The binder covered a face of the target built mostly from beta strands and their flanking loops, where hydrophobic patches lay among charged side chains and exposed backbone groups. The target was a protein from Cyanophyceae containing a calcium/calmodulin-dependent protein kinase II association domain, and the binder was a 68-residue minibinder that met it with two helices.

Target sequence: MPSADAVEALGTAWGKALASRDPHKIHALYDKEAVLLATFTNELDTPTEIHNYFVGLTKREGLQVQFDEQNIRILDNDTATNSGLYTFSFIENGKRVFVPARYTFVYAKRGNDWLIVEHHSSVRPEKTDAKSVQK

Starting binder sequence: QDLDGFPPQDQRILEASRQIFLDALREFLEFLAATGGEPDPKLVELYADVVRSSLRAFEIYIRRYARR

Predicted complex (target, then binder):
């Protein structure tokens, strides 16, 4: 059985890969048959689609993610989930913009590697928001 | 939706994918119930998009794993 700390480390590694802004490092964390679902996009269910999504996302200056809440479930020796809340941020027009979202990662162990097999990311609705850009 | 016939890891992935859909649906229904009067159509679209896409992901995995 993997520990909760080991599953949390998979999310930390994903966040570090995101901050590197190297789409190959991010995509390497995904299974070949992974499905990525993001707000108002079609399902990204091929390696090319997932890679291209991260090519676009990593063009954002100062791209970061902060995990705000994590709920880790260990399903067996080879399967786990992590769901909760995270906040993307990046610099736009000289200011850091924050985008809170709900997420779920579904992880499966394939050989010696833990890989993302399904990833949901949905932007949380917020009030119209001078506050989210006020810095 | 009979998942008992899949190999154990596949079954667990399918159950997790189904749970993502069910959670998305629950959140949408809770949003509708919490809204007095007419809900904001932009928020309805956002919640509905998540429900649709999560169901679609589950269907994709069912089809893929059934071919194994």
């Amino acid at each position: 059985m993997p520990s909760a700390d080991a599953v949390e480390a998979l999310g930390t590694a994903w966040g570090k890969a995101l901050a590197s802004r190297d789409p190959h490092k991010i995509h390497a964390l995904y299974d070949k048959e992974a499905v990525l679902l993001a707000t108002f996009t079609n399902e990204l269910d091929t390696p090319t689609e997932i890679h291209n999504y991260f090519v676009g996302l990593t063009k954002r200056e100062g791209l970061q993610v902060q995990f705000d809440e994590q709920n880790i479930r260990i399903l067996d020796n080879d399967t786990a989930t992590n769901s909760g809340l995270y906040t993307f941020s990046f610099i736009e027009n000289g200011k850091r913009v924050f985008v809170p979202a709900r997420y779920t990662f579904v992880y499966a162990k394939r050989g010696n590697d833990w890989l993302i097999v399904e990833h949901h990311s949905s932007v949380r609705p917020e009030k119209t928001d001078a506050k989210s850009v006020q810095k | 939706q009979d998942l008992d016939g899949f190999p154990p890891q596949d079954q667990r992935i399918l159950e997790a994918s189904r749970q993502i859909f069910l959670d998305a649906l629950r959140e949408f229904l809770e949003f509708l119930a919490a809204t007095g009067g007419e809900p904001d159509p932009k928020l309805v679209e956002l919640y509905a998009d998540v429900v649709r896409s999560s169901l679609r992901a589950f269907e994709i995995y069912i089809r893929r794993y059934a071919r194994r």

All structures and binding outcomes here were computed predictions, and none was measured. Each mutant was made from, and compared with, the reference: the best design up to that point, initially the starting binder.

## Mutant 1: R12->K

R12->K was predicted to weaken binding. On the binder's first helix, arginine had rested against target L75, D76 and T79, forming salt bridges to D76 and D78 and a hydrogen bond to T79. Lysine only touched T79, suggesting that positive charge could not replace the reach and hydrogen bonding of the guanidinium group.

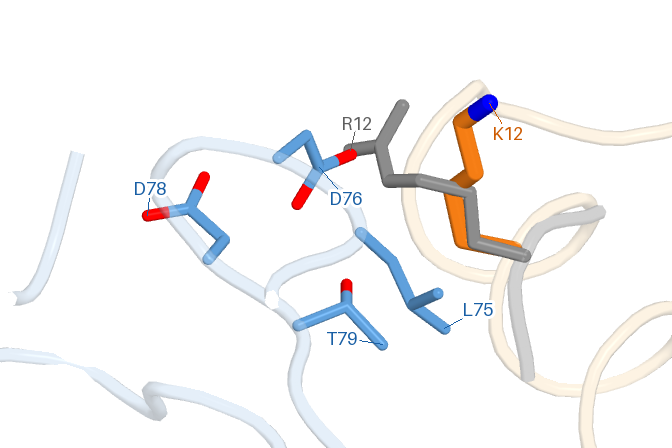
R12->K beside target L75, D76, D78 and T79, with the old side chain in gray, the new one in orange and target residues in blue. Here and below, any dashes link polar atoms that lie close in one sampled model; the text goes by what most predictions agree on, which may be fewer bonds.

## Mutant 2: Q9->E

Q9->E was predicted to be severely damaging. Glutamine, also on the first helix, had lain against target D78 and hydrogen-bonded to R110 and to the backbone of D78 and K109. Glutamate held no lasting contact. Although similar in shape, it lacked the amide's hydrogen-bond donor, which this site probably required.

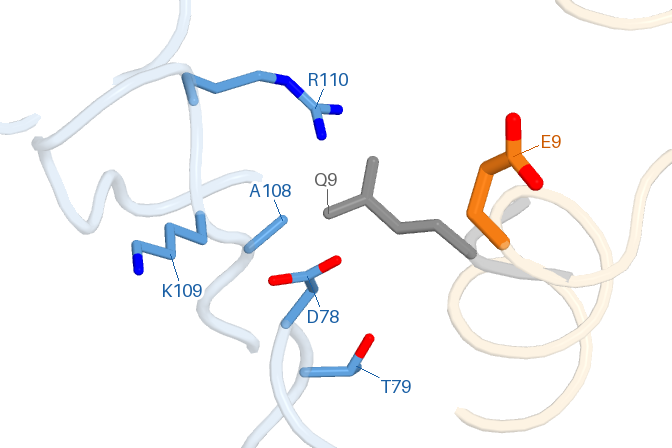
Q9->E with target D78, K109 and R110.

## Mutant 3: Q9->K

The prediction for Q9->K was also much weaker binding. Lysine kept none of glutamine's bonds to target D78, K109 and R110, and found no stable alternative. Since neither charge served, the site appeared to favor a neutral amide able both to donate and to accept hydrogen bonds.

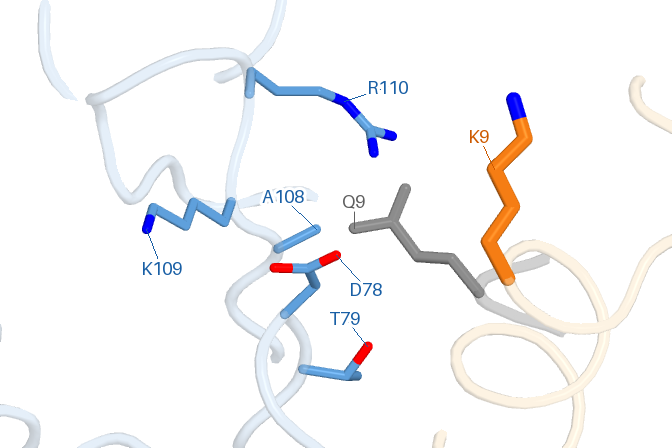
Q9->K near target D78, K109 and R110.

## Mutant 4: R12->Q

R12->Q was predicted to be damaging. Glutamine stayed against target D76 and T79 but lost arginine's salt bridges, its hydrogen bond to T79 and its contact with L75. A new hydrogen bond from binder S53 to target H120 apparently did not compensate.

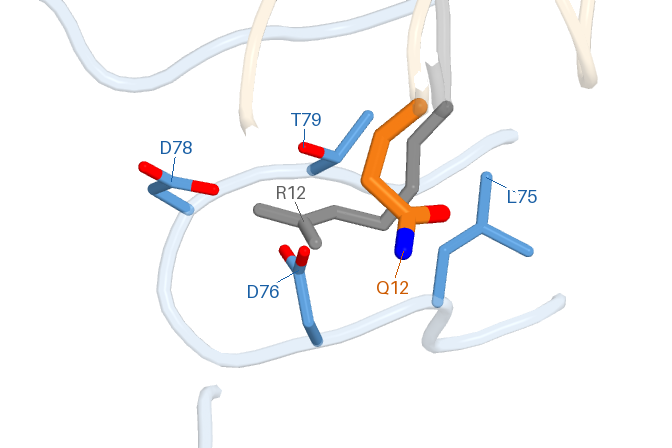
R12->Q among target L75, D76, D78 and T79.

## Mutant 5: D49->E

D49->E was predicted to be tolerated, with little change in binding. Aspartate, on the binder's second helix, had lain against target F40 and hydrogen-bonded to its backbone. The longer glutamate only grazed F40 and T41, so the original bond seemed dispensable.

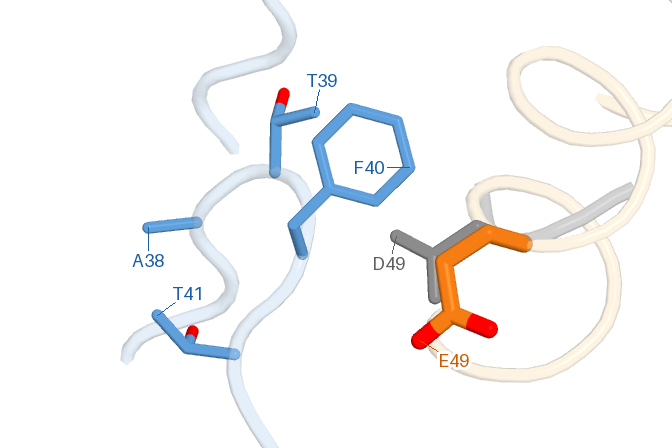
D49->E beside target F40 and T41.

## Mutant 6: D49->W

Predicted binding stayed about the same with D49->W. Tryptophan spread across target A38, T39, F40, T41 and H120, exchanging the backbone hydrogen bond to F40 for one to T41. There was evidently room for a large ring, but the broader contact brought no clear benefit.

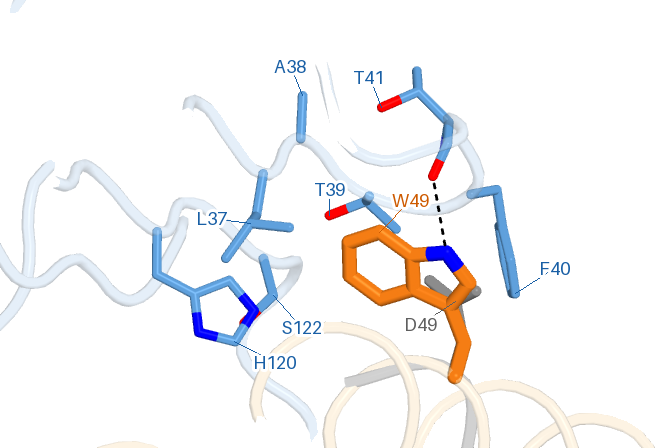
D49->W with target A38, T39, F40, T41 and H120.

## Mutant 7: E27->Y

E27->Y was predicted to be neutral. On the first helix, glutamate had formed a salt bridge with target R102, whereas tyrosine simply leaned against it. Aromatic rings can interact favorably with arginine, which may have offset the lost charge pair.

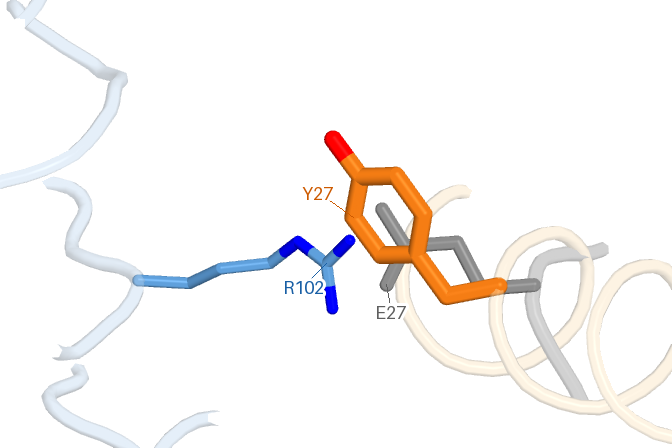
E27->Y next to target R102.

## Mutant 8: S53->Q

S53->Q was predicted to strengthen binding. From the second helix, serine had only brushed target L37 and E43. Glutamine settled against L37 and hydrogen-bonded to the backbone of A38 and T41, its extra length apparently bringing an amide within reach of the target's main chain. This mutant became the reference.

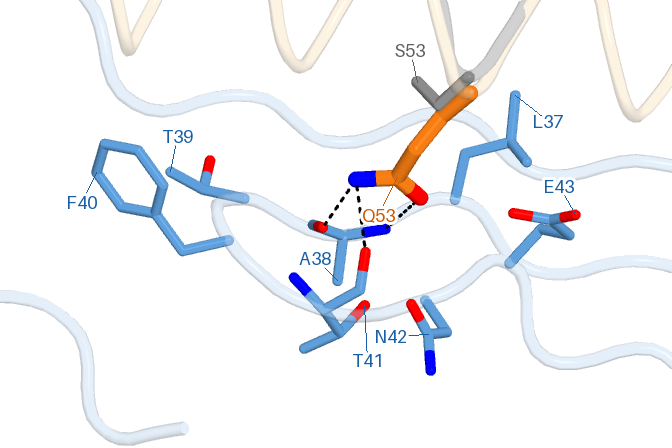
S53->Q with target L37, A38, T41 and E43.

## Mutant 9: L46->R

Weaker binding was predicted for L46->R. Leucine, on the second helix, had nestled against target F40 and P125. Arginine retained P125 and hydrogen-bonded to the backbone of V123, but left F40, as did binder E45 and D49. A hydrophobic side chain probably helped seat this part of the helix.

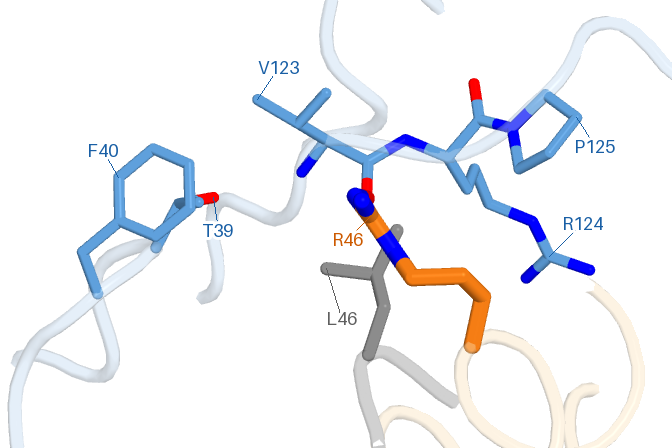
L46->R near target F40, V123 and P125.

## Mutant 10: I20->Y

I20->Y was predicted to weaken binding sharply. Isoleucine, on the first helix, had fitted against T104, E118 and H120 on the target's strands. Tyrosine lost the contact with E118, and binder V50 lost its contact with target H120. The ring may have been too bulky for this space.

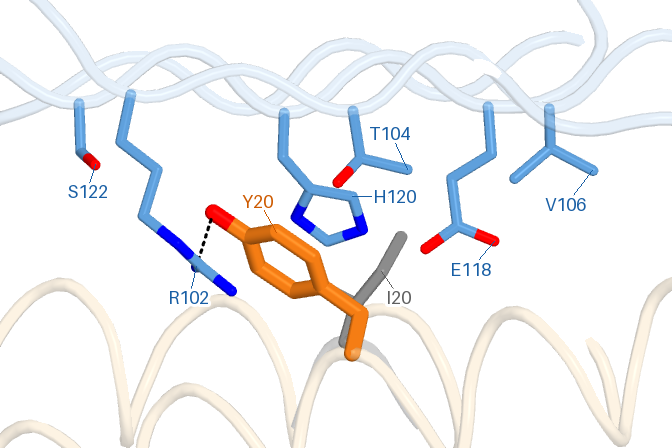
I20->Y over target T104, E118 and H120.

## Mutant 11: Q9->A

Q9->A was predicted to be highly damaging. Alanine only skimmed target T79 and could make none of glutamine's bonds to D78, K109 and R110. With no charge introduced, the loss of those hydrogen bonds was the likeliest explanation.

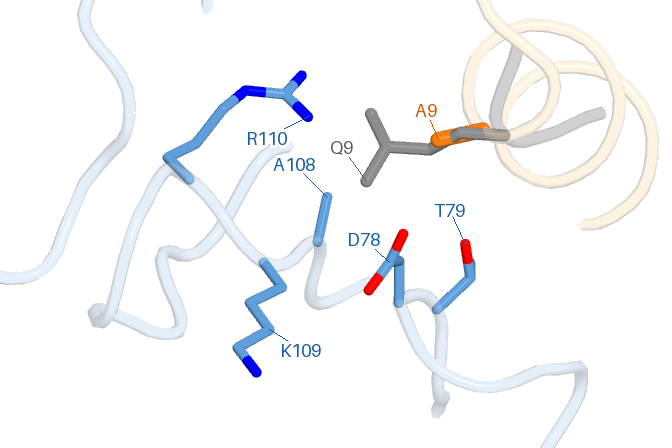
Q9->A beside target D78, T79, K109 and R110.

## Mutant 12: Y61->W

Binding was predicted to weaken with Y61->W. Tyrosine, late in the second helix, had rested against target V35 and E118 while hydrogen-bonding to the backbone of E33, V35 and V117. Tryptophan touched V117 and bonded to E118 instead. Its larger ring seemed a poor substitute for a well-placed hydroxyl.

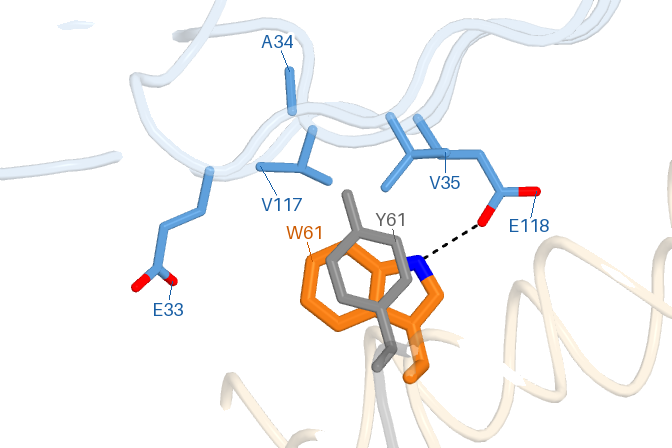
Y61->W among target E33, V35, V117 and E118.

## Mutant 13: R12->S

R12->S was predicted to be damaging. Serine remained in contact with target L75 and T79, but offered D76 a hydrogen bond where arginine had made a salt bridge. Like lysine and glutamine, it failed to preserve that ion pair, a plausible common cause.

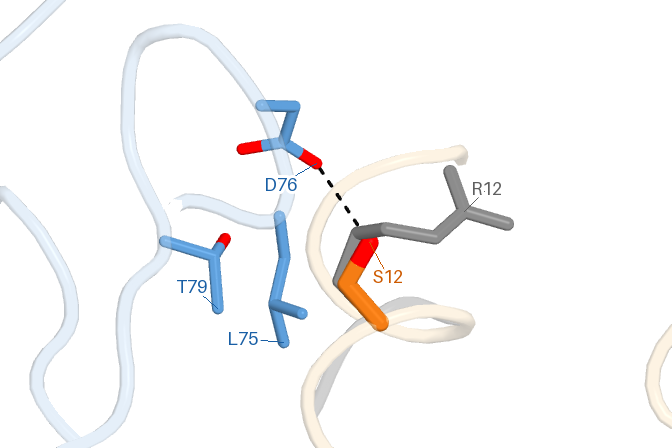
R12->S with target L75, D76 and T79.

## Mutant 14: L43->M

The mutation L43->M was predicted to weaken binding. Leucine and methionine both lay against target P125 from the start of the second helix, so the contacts did not explain the difference.

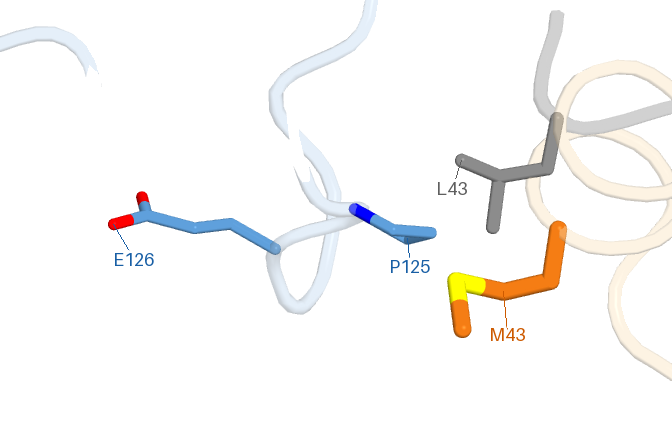
L43->M next to target P125.

## Mutant 15: Y47->E

For Y47->E, the predicted effect was damaging. Tyrosine, on the second helix, had lain against target P125 in the reference, whereas glutamate formed a salt bridge with R102. The ion pair was apparently worth less than the aromatic side chain, a type that often sits well against proline.

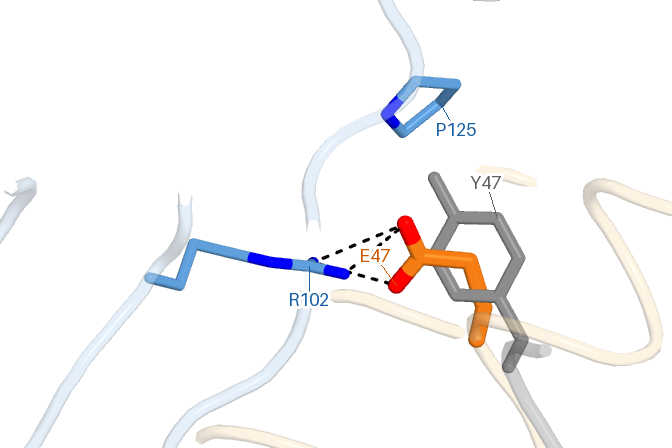
Y47->E with target R102 and P125.

## Mutant 16: R64->K

R64->K was predicted to weaken binding. Near the end of the second helix, arginine had hydrogen-bonded to the backbone of target E33 and D45. Lysine kept only the bond to D45, probably because its amino group could not span the gap as a guanidinium did.

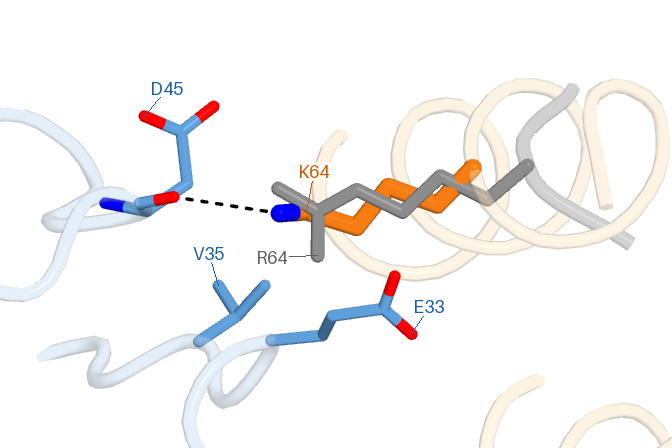
R64->K near target E33 and D45.

## Mutant 17: L46->E

A large loss of binding was predicted for L46->E. Glutamate kept leucine's contact with target F40 but not with P125. Binder E45 again left F40, and binder D49 lost its hydrogen bond to that residue's backbone. Either charge thus seemed ill suited to this nonpolar patch.

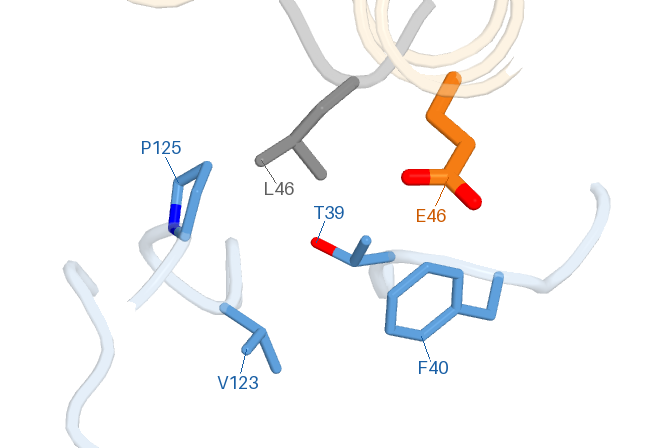
L46->E beside target F40 and P125.

## Mutant 18: V50->D

V50->D was predicted to be advantageous. Valine, on the second helix, had simply touched target H120. Aspartate hydrogen-bonded to both H120 and S122, and binder Q53 gained a further bond to target T41. The short carboxylate appeared to satisfy polar groups that valine could not. This mutant became the reference, retaining Q53.

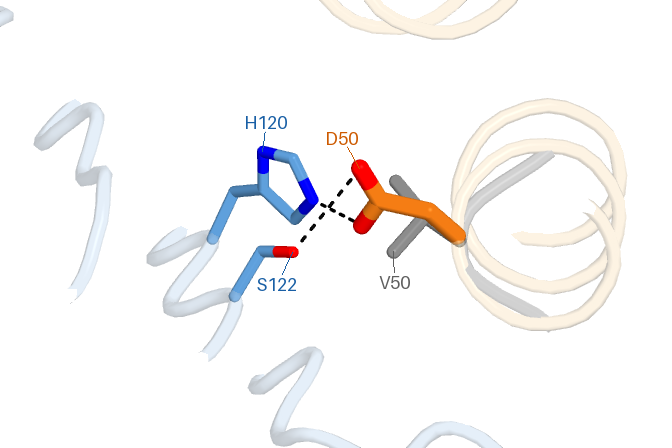
V50->D with target H120 and S122.

## Mutant 19: Q9->L

Q9->L was predicted to weaken binding greatly. Leucine made only glancing contact with target D78, T79, A108 and R110, and glutamine's hydrogen bonds were gone. Binder R12 gained bonds to target D78 and T79, apparently without making up the loss. Comparable size did not seem to replace the amide.

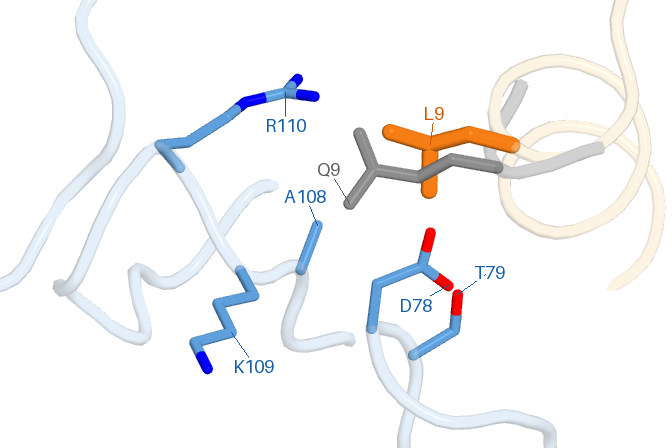
Q9->L among target D78, T79, A108 and R110.

## The resulting design

The best design overall was mutant 18, carrying S53->Q + V50->D. It had a confidently modelled interface and was predicted to bind far more strongly than the starting binder.

Final binder sequence: QDLDGFPPQDQRILEASRQIFLDALREFLEFLAATGGEPDPKLVELYADDVRQSLRAFEIYIRRYARR

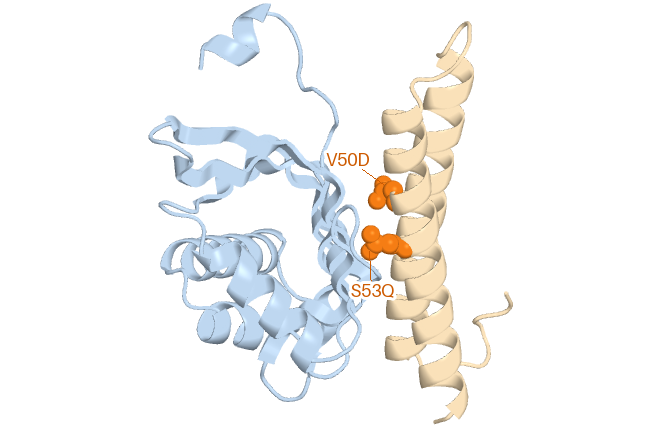
The whole final complex, with the target in pale blue, the binder in pale orange and the side chains that differ from the start as orange spheres.

## What the target favored

The predictions favored precisely placed hydrogen bonds, many to the target's backbone. On the binder's first helix, Q9 served the site around target D78, K109 and R110, where every replacement was very costly, and R12 paired with target D76. On the second helix, they favored aspartate at 50 for target H120 and S122, glutamine at 53 for A38 and T41, tyrosine at 61 for E33, V35 and V117, and arginine at 64 for E33 and D45.

Alongside these polar anchors, the predictions favored isoleucine at binder position 20 against the target's strands, leucine at 46 against target F40 and P125, and L43 and Y47 beside that proline. Binder positions 27 and 49 accepted the changes tried, without gain. The changes to avoid, by these predictions, were losing the amide at 9, introducing charge at 46 or an acid at 47, and placing larger rings at 20 or 61. Even conservative swaps, lysine for arginine at 12 or 64 and methionine for leucine at 43, were disfavored.